The target is the bacterial 3-deoxy-D-manno-octulosonate 8-phosphate phosphatase KdsC: MTSPNGINGSGMEAAGKILASARKVRLVAFDVDGVLTDGKVSYTSSGEEIKSFNVRDGHAIRLARRAGLTVAFITGRKSPMVDIRAMDLGVEHVFQGVKDKIVVLDSLLSTLGLDHSQVAYMGDDLVDLPVLLKVGLGCAVADAPLEVRDRAAIVFDSPGGCGAARDLIVFILKAQNMWDSILKRYL

The starting antibody Fv, numbered sequentially along each chain: VH: QVQLLQGGAGLLKPSETLSLTCAVYGGTESLFSRSWIRQPPGKGLEWIGEIRNNGFTNYNPSLESRISISVDTSKNQVFLRVRFVTAADTAVYFCSGVGIDISDFRILHIWGQGTMVTVSS VL: DIVMTQSPLSLPVTPGEPASISCRSSQSSEEDDDESFVVWYLQKPGQAPHLLIYLADTLASGVPGRFSGSGSGTDFTLKISRVEVEDVGVYYCMQFLNNLYTFGQGTKLEIK

Here is the predicted structure of the unmutated complex.
């Protein structure tokens, strides 16, 4: 059984492995509903679905891409708003209607020439567990169910759609010593 | 910032049970484990054991039959019990916690102030 | 049984000069793809220990750059490029191996 810290062994070893994994990350993959959104489903009076995305998460995704990280969205739902958001952010790897997220991730890794140790994945629900448990850095949003939080390597402080994706990206950029250089562009 | 505050000081008689507490301030979600370490007067450090967030315990084999470490998550406290103490258990007892510092994302390893425990001869 | 042996046990140093402390494990941590989790602590007089270095070579937050760590296998070294008066205290190495935390005996650094 993997602990809530995601690694068997001492607390010091677990913390060290989380930081070492963050340094290896080349692909940051996100669930959409409940991670990039707050998980609510909204409709207009004409029955059209609305999704709301967080602008701070969006800016962080652009920063990650500029830093040379690949970003992907992997979602079980199909939604044109996800394609619009991905296009707006320049995210080229968008997989919708996915029944088995680990199979899609494995296919993407083959295409990119990466392995699971180079992946950070953020999820919010039970369907994310097969991916969370296999990737180098399996992450959960603050408002994920206990079963998911207990098995993620890291649970970030922000809830889904409220900065959680930004939290993960900033963590990775700091672990890779890129954050100070990025910040200087704005000072 | 996460900090640890230890409770009590102790004069014990041989064969009594040592009980120590350690309270965590500032947020427990940043700590992956908590540990107890002791230092006899004028001597080096000896690890006693640790407890992980999932309840897994790992004890020093030389002490395992006499110790237990537990956590009260509602009060954010960790406890040490050492049964059947002797004069050899006289030491300063430290609690410590390991996590990741959220300000710079490096390993955080914090220690309590220490509790002097004396077991009479 | 795993034993961590520190050398020297006493280290008088003139401020401004370098210092080096070695730590040798009786058992290699590179066995079976296990990584060496070697840690260095400083215990200043009257205080609890505090973390200097983890993963053998990585400085903890707030630790001055004059400290460095190195080593692999069974041999590990802590170096101070220029000792300052505030560096006085007892230095401990510690290894996590086979579910055991094992401390070295300590090295007392003193000003001459």

All structures here are computed rather than measured, so every effect on binding is a prediction.

## Variant 1: VH F32S and E50Q

With VH F32S in CDR-H1 and VH E50Q in CDR-H2, predicted binding is weaker than for the starting design, our first incumbent. VH Phe32 lay against Ala15 and Ile18 on a target helix, and VH Glu50 hydrogen-bonded to the backbone of target Gly11. Serine gives up the ring and glutamine the charge, and either loss could explain why the complex can no longer be modeled reliably.

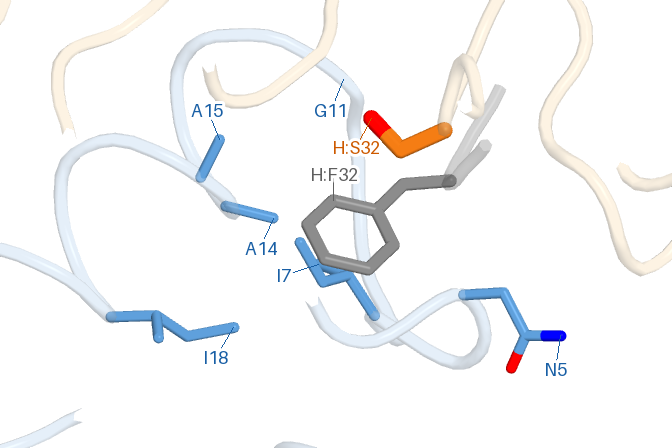
VH F32S near target Gly11, Ala15 and Ile18, with the old side chain gray, the new one orange and target residues blue. Only one of the repeated predictions is pictured each time, with dashes for its possible hydrogen bonds; the text follows the consensus of the predictions, so the two can differ.

## Variant 2: VH I100L and VL F37W

Predicted binding weakens with VH I100L in CDR-H3 and VL F37W in CDR-L1. VH Ile100 covered the target's hydrophobic Ala15, Ile18 and Leu19, while VL Phe37 rested against target Glu13. No trustworthy pose emerges. Both mutations preserve chemical class, so the trouble may be shape, either leucine's shifted branch or tryptophan's larger ring.

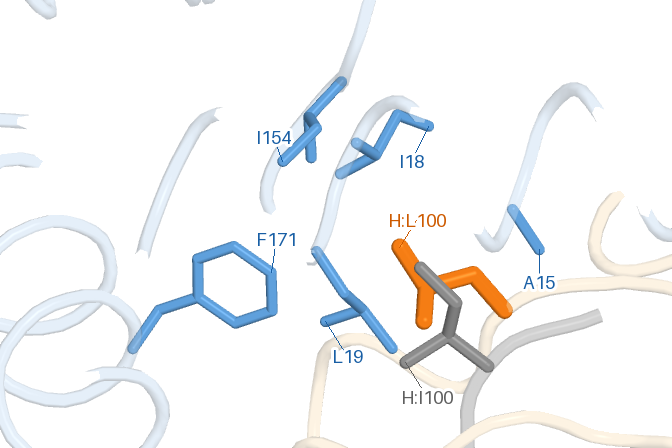
VH I100L with target Ala15, Ile18, Leu19 and Phe171.

## Variant 3: VH N53R and VL T58S

VH N53R in CDR-H2 and VL T58S in CDR-L2 leave predicted binding essentially unchanged. Neither position holds a lasting contact before or after, which probably explains the tolerance. Neighboring VH Arg52 gains packing against target Gly9, but the incumbent stays.

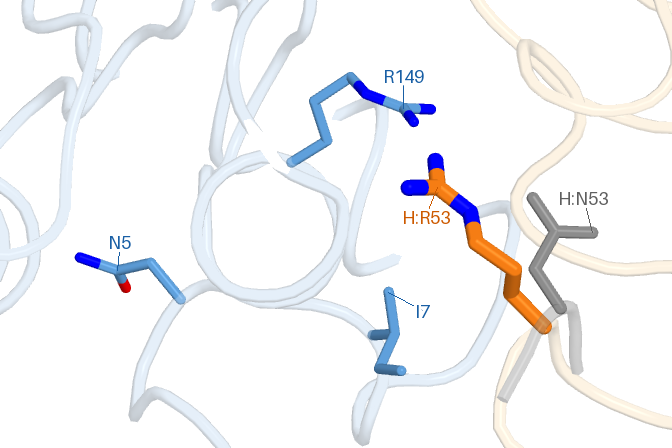
VH N53R with target Asn5, Ile7 and Arg149.

## Variant 4: VH F32P and V98M

Combining VH F32P in CDR-H1 with VH V98M in CDR-H3 gives weaker predicted binding. The VH Phe32 ring is again removed from target Ala15 and Ile18, and a long, flexible methionine replaces the compact valine that sat against target Gly11 and Met12. Crowding there is plausible, but the pose is too uncertain to show it.

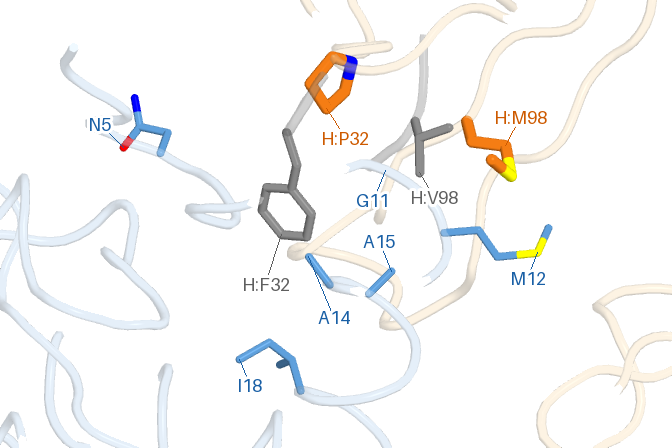
VH F32P and V98M with target Gly11, Met12, Ala15 and Ile18.

## Variant 5: VH N54H and VL F96L

For VH N54H in CDR-H2 with VL F96L in CDR-L3, predicted binding is about the same. VH Asn54 only grazed target Ser3, whereas the histidine lies against target Asp150. The VL side chain moves from target Gly9 and Ser10 to Glu13. VH Ile102 and Phe105 pick up target Phe171 and Arg23, respectively, but VH Glu50 loses its hydrogen bond. The gains and losses seem to cancel, and neither mutation is kept.

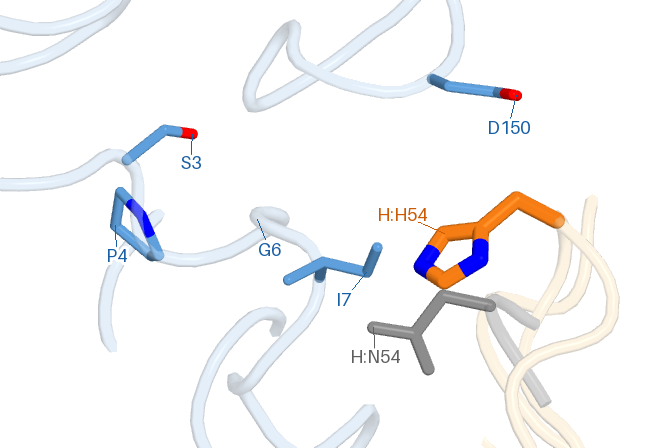
VH N54H with target Ser3, Ile7 and Asp150.

## Variant 6: VH G99I and R106F

Two CDR-H3 mutations, VH G99I and R106F, make predicted binding weaker. The original residues merely brushed target Ala15 and Leu19, respectively, and the variant has no dependable pose. Such light contacts explain little, although isoleucine may be too bulky or restrictive where the loop had a glycine.

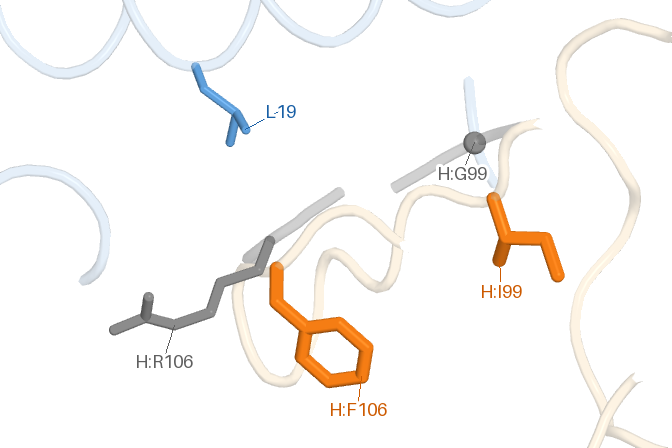
VH G99I and R106F with target Leu19.

## Variant 7: VH S33P and VL E35L

With VH S33P in CDR-H1 and VL E35L in CDR-L1, predicted binding is stronger, and both are carried into a new incumbent. The mutated residues themselves do little: the proline loses serine's faint contact with target Gly11, and the leucine just reaches target Lys17 and Ala20, where glutamate made no stable contact.

The pose moves, however. VH Phe32 leaves target Ala15 and Ile18, VH Glu50 switches its hydrogen bond from target Gly11 to Ser10, and VH Asn53 bonds to the backbone of target Ile7. Proline may help by stiffening its loop, but the two mutations cannot be separated.

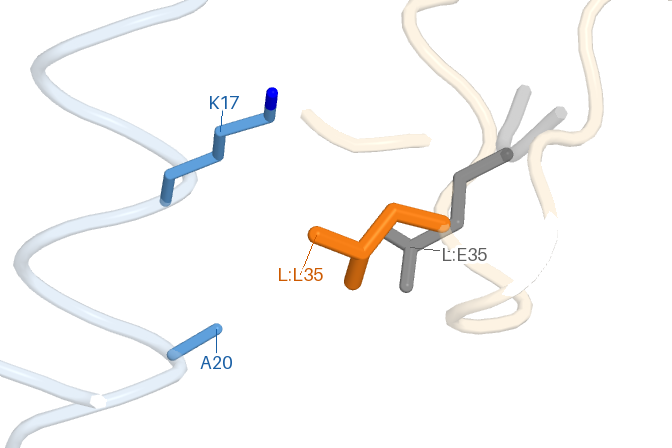
VL E35L with target Lys17 and Ala20.

## Variant 8: VH R52G, VH F105R and VL L55M

Predicted binding is weaker after VH R52G in CDR-H2, VH F105R in CDR-H3 and VL L55M in CDR-L2. VH Arg52 lay against target Gly9, VL Leu55 against Gly16, and VH Phe105 across Leu19, Phe171, Lys174 and Ala175. Arginine seems a poor match for that largely nonpolar patch and its lysine, but with three mutations and no reliable pose, the cause remains open.

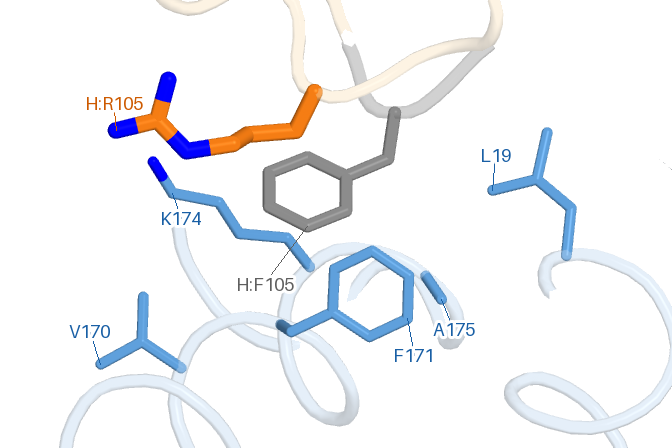
VH F105R, laid onto the incumbent's pose, with target Leu19, Phe171, Lys174 and Ala175.

## Variant 9: VH E50R and VL Y101H

VH E50R in CDR-H2 together with VL Y101H in CDR-L3 weakens predicted binding. Both original side chains hydrogen-bonded to target Ser10, and the tyrosine also contacted target Met12. Reversing one charge and shortening the other side chain probably disrupts this polar arrangement, though no convincing pose is available to check.

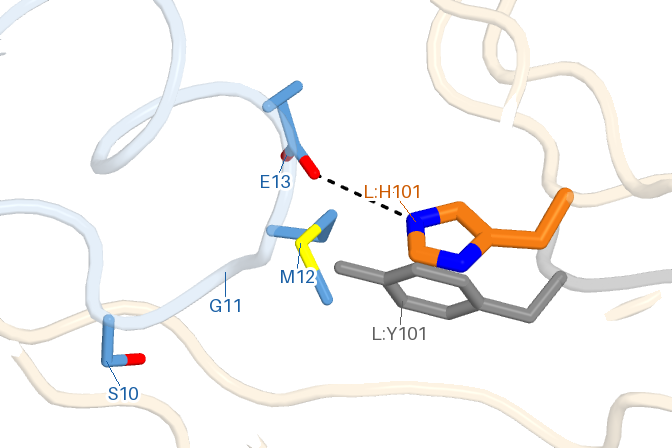
VL Y101H with target Ser10, Gly11, Met12 and Glu13.

## Variant 10: VH F105D and R106F

The adjacent CDR-H3 mutations VH F105D and R106F produce no real change in predicted binding, so the incumbent stands. The aspartate abandons the contacts of VH Phe105, but the pose shifts and VH Phe106, replacing an arginine that only skimmed target Leu19, takes over target Phe171, Lys174 and Ala175. This looks like compensation, suggesting that the patch needs a hydrophobic partner and can accept it from either position.

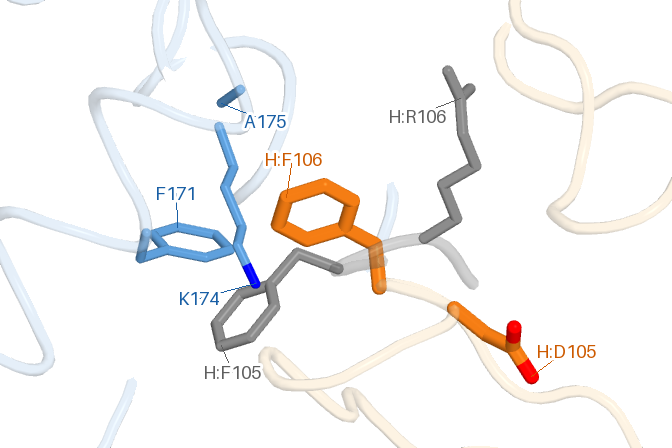
VH F105D and R106F, with the old binder laid onto the new pose, beside target Phe171, Lys174 and Ala175.

## Variant 11: VH F105V and VL L35E

VH F105V in CDR-H3, with the CDR-L1 reversion VL L35E, gives much stronger predicted binding and becomes the incumbent. Valine keeps target Phe171, Lys174 and Ala175 but releases Leu19, while the restored VL Glu35 gives up leucine's marginal contacts.

In the shifted pose, VH Ile100 gains target Ala15 and Ile18, and VH Glu50 loses its hydrogen bond to target Ser10. My reading is that a smaller hydrophobe lets CDR-H3 settle better against the helices, although the reversion may contribute too.

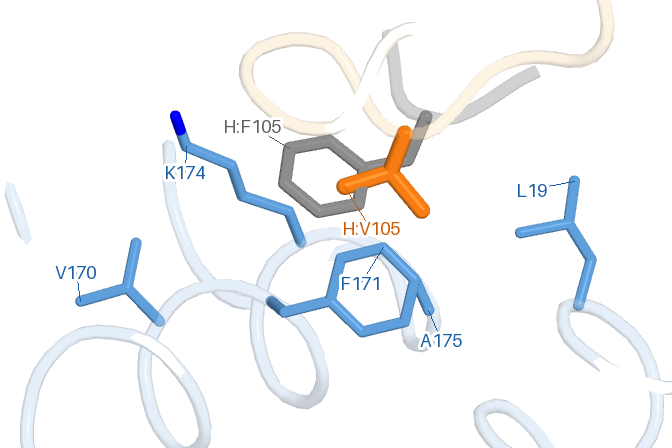
VH F105V with target Leu19, Phe171, Lys174 and Ala175.

## Variant 12: VH E29I and V98I

Predicted binding becomes far weaker with VH E29I in CDR-H1 and VH V98I in CDR-H3. VH position 29 has no persistent contact in either form, and VH Ile98 meets target Gly11 and Met12 just as valine did. VL Tyr101 loses a hydrogen bond to the backbone of target Glu13, yet the contacts hardly account for so large a drop. As with methionine earlier, extra bulk at VH 98 may fit poorly.

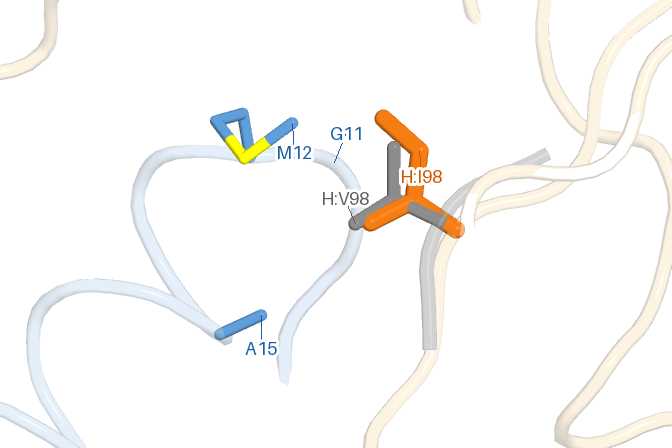
VH V98I with target Gly11, Met12 and Ala15.

## Variant 13: VH E29I and I102T

Pairing VH E29I with VH I102T in CDR-H3 also leaves predicted binding much weaker, this time without a credible pose. VH Ile102 nestled against target Phe156 and Phe171, and threonine offers these rings less carbon surface and a polar hydroxyl. That is a plausible cost, but VH E29I is shared with the previous variant, so it could matter despite the glutamate's lack of contacts.

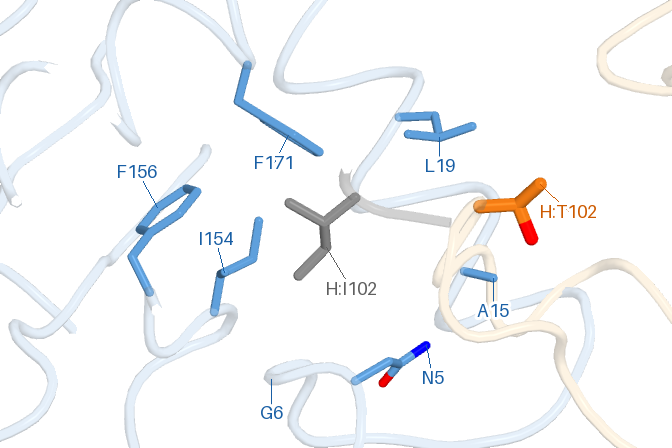
VH I102T, laid onto the incumbent's pose, with target Ile154, Phe156 and Phe171.

## Variant 14: VH I100F and VL F96H

With VH I100F in CDR-H3 and VL F96H in CDR-L3, predicted binding is far weaker. The new phenylalanine retains target Ile7 and Ala15 and reaches Phe171, but loses Ile18 and Leu19. The histidine hydrogen-bonds to target Glu13, where VL Phe96 simply packed. The pose shifts, also separating VH Ile107 from target Leu19 and VL Phe37 from Gly16. One new hydrogen bond apparently cannot make up for the poorer fit along this helix.

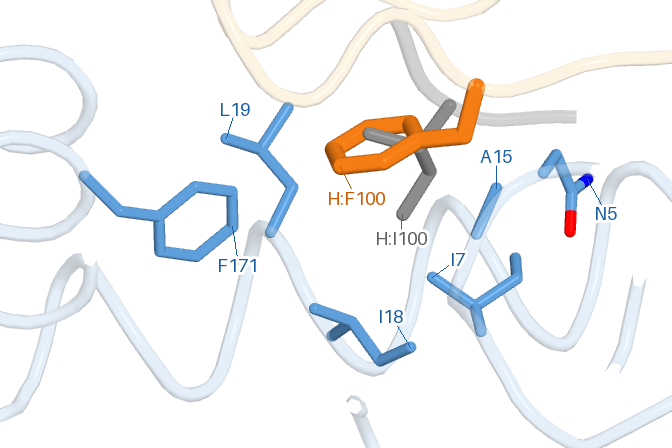
VH I100F with target Ile7, Ala15, Ile18, Leu19 and Phe171.

## Variant 15: VH N53R, VL E35L and VL F96A

Three mutations, VH N53R in CDR-H2, VL E35L in CDR-L1 and VL F96A in CDR-L3, make predicted binding stronger, and all enter the incumbent. The arginine trades asparagine's hydrogen bond to the backbone of target Gly9 for a glancing contact with Asp150. VL position 35 stays out of steady contact.

VL Ala96 still touches target Glu13, and as the pose adjusts, the backbones of VL Asn98 and Asn99 both hydrogen-bond to that glutamate. Removing the ring may let CDR-L3 approach more closely, though no variant tests VL F96A alone.

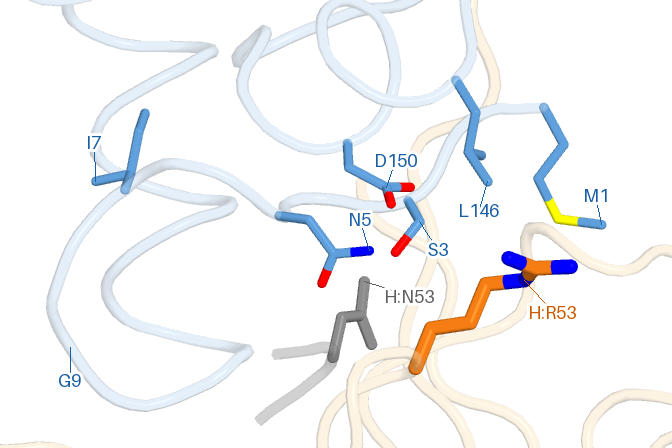
VH N53R with target Ile7, Gly9 and Asp150.

## Variant 16: VH S103D and VL M94L

VH S103D in CDR-H3 plus VL M94L in CDR-L3 yields much weaker predicted binding. VH Ser103 hydrogen-bonded to target Lys174 through its backbone, and VL Met94 made only slight contact with target Met12. Aspartate might seem a natural partner for lysine, but the existing bond did not use the side chain. Either mutation could disturb its loop, and the uncertain pose cannot tell us which.

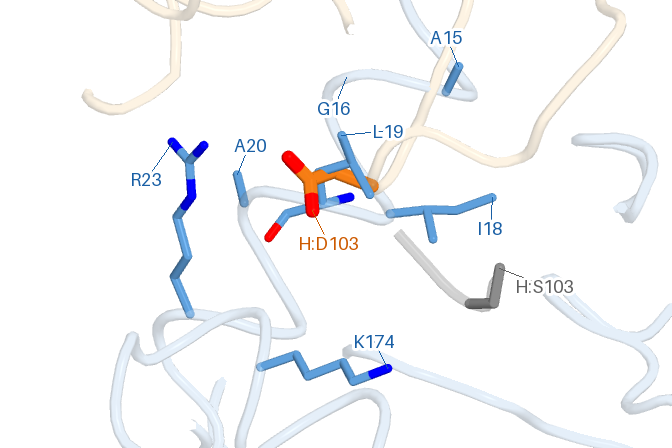
VH S103D, laid onto the incumbent's pose, with target Leu19, Arg23 and Lys174.

## Variant 17: VH R106P and L108M

Predicted binding is far weaker for VH R106P and L108M, both in CDR-H3, and the complex cannot be placed with confidence. VH Arg106 only brushed target Leu19 and VH Leu108 had no regular contact, so lost contacts are an unlikely explanation. Proline may instead distort the backbone between VH Val105 and Ile107, which both engage the target.

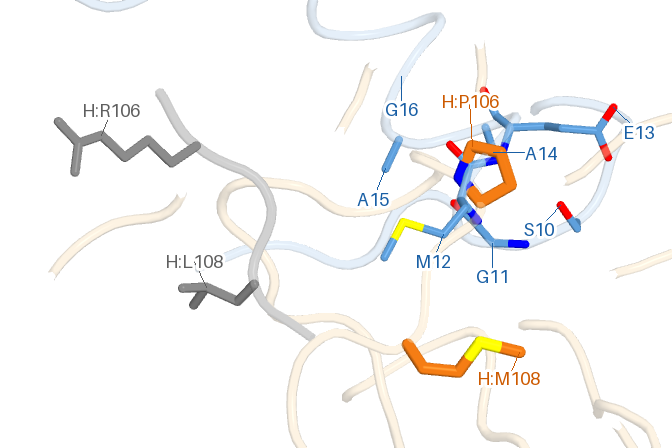
VH R106P and L108M, laid onto the incumbent's pose, with target Met12, Glu13, Ala15 and Gly16.

## What this target wants

The best design is variant 15, with a confidently modeled interface and much stronger predicted binding than the start. It carries VH S33P, N53R and F105V, and VL E35L and F96A.

Its sequence is: VH: QVQLLQGGAGLLKPSETLSLTCAVYGGTESLFPRSWIRQPPGKGLEWIGEIRRNGFTNYNPSLESRISISVDTSKNQVFLRVRFVTAADTAVYFCSGVGIDISDVRILHIWGQGTMVTVSS VL: DIVMTQSPLSLPVTPGEPASISCRSSQSSEEDDDLSFVVWYLQKPGQAPHLLIYLADTLASGVPGRFSGSGSGTDFTLKISRVEVEDVGVYYCMQALNNLYTFGQGTKLEIK

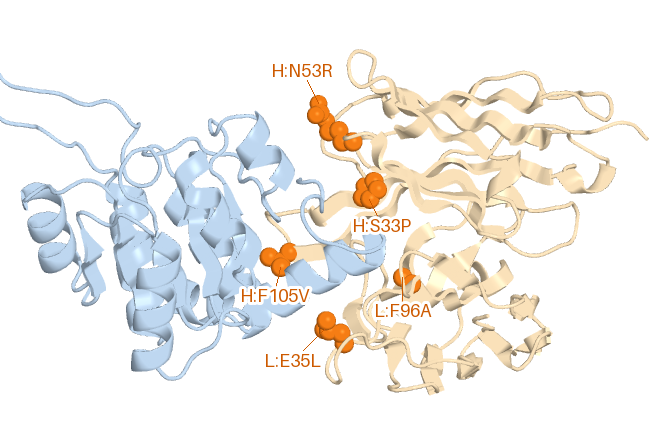
The final complex, with the target pale blue, the binder pale orange and side chains that differ from the start as orange spheres.

The predictions favor a CDR-H3 that presents branched aliphatic side chains to the target's helices. VH Val98 meets Gly11, VH Ile100 covers Ala15, Ile18, Leu19 and Phe171, and VH Ile107 spans Met12, Ala15 and Leu19. VH Ile102 lies against Phe156 and Phe171, while the compact VH Val105 serves Phe171, Lys174 and Ala175. VH His109 and VL Val39 flank target Met12, and VL Phe37, Tyr54 and Leu55 extend the packing along the same helix.

Around this core, the models favor a small residue at VL 96, with the CDR-L3 backbone bonding to target Glu13. Further hydrogen bonds link the VH Ser103 backbone to target Lys174, VL Thr58 to Arg23, and VH Ser30 to the Met1 backbone.

The predictions argue against enlarging VH 98, reshaping VH 100, making VH 102 polar, or leaving the target's Phe171 patch without a hydrophobic partner. They also suggest caution with VH Glu29, Gly99 and Ser103, and with proline at VH 106, where little side-chain contact need not mean freedom to mutate. Because every variant combines mutations, these preferences for individual positions remain inferences.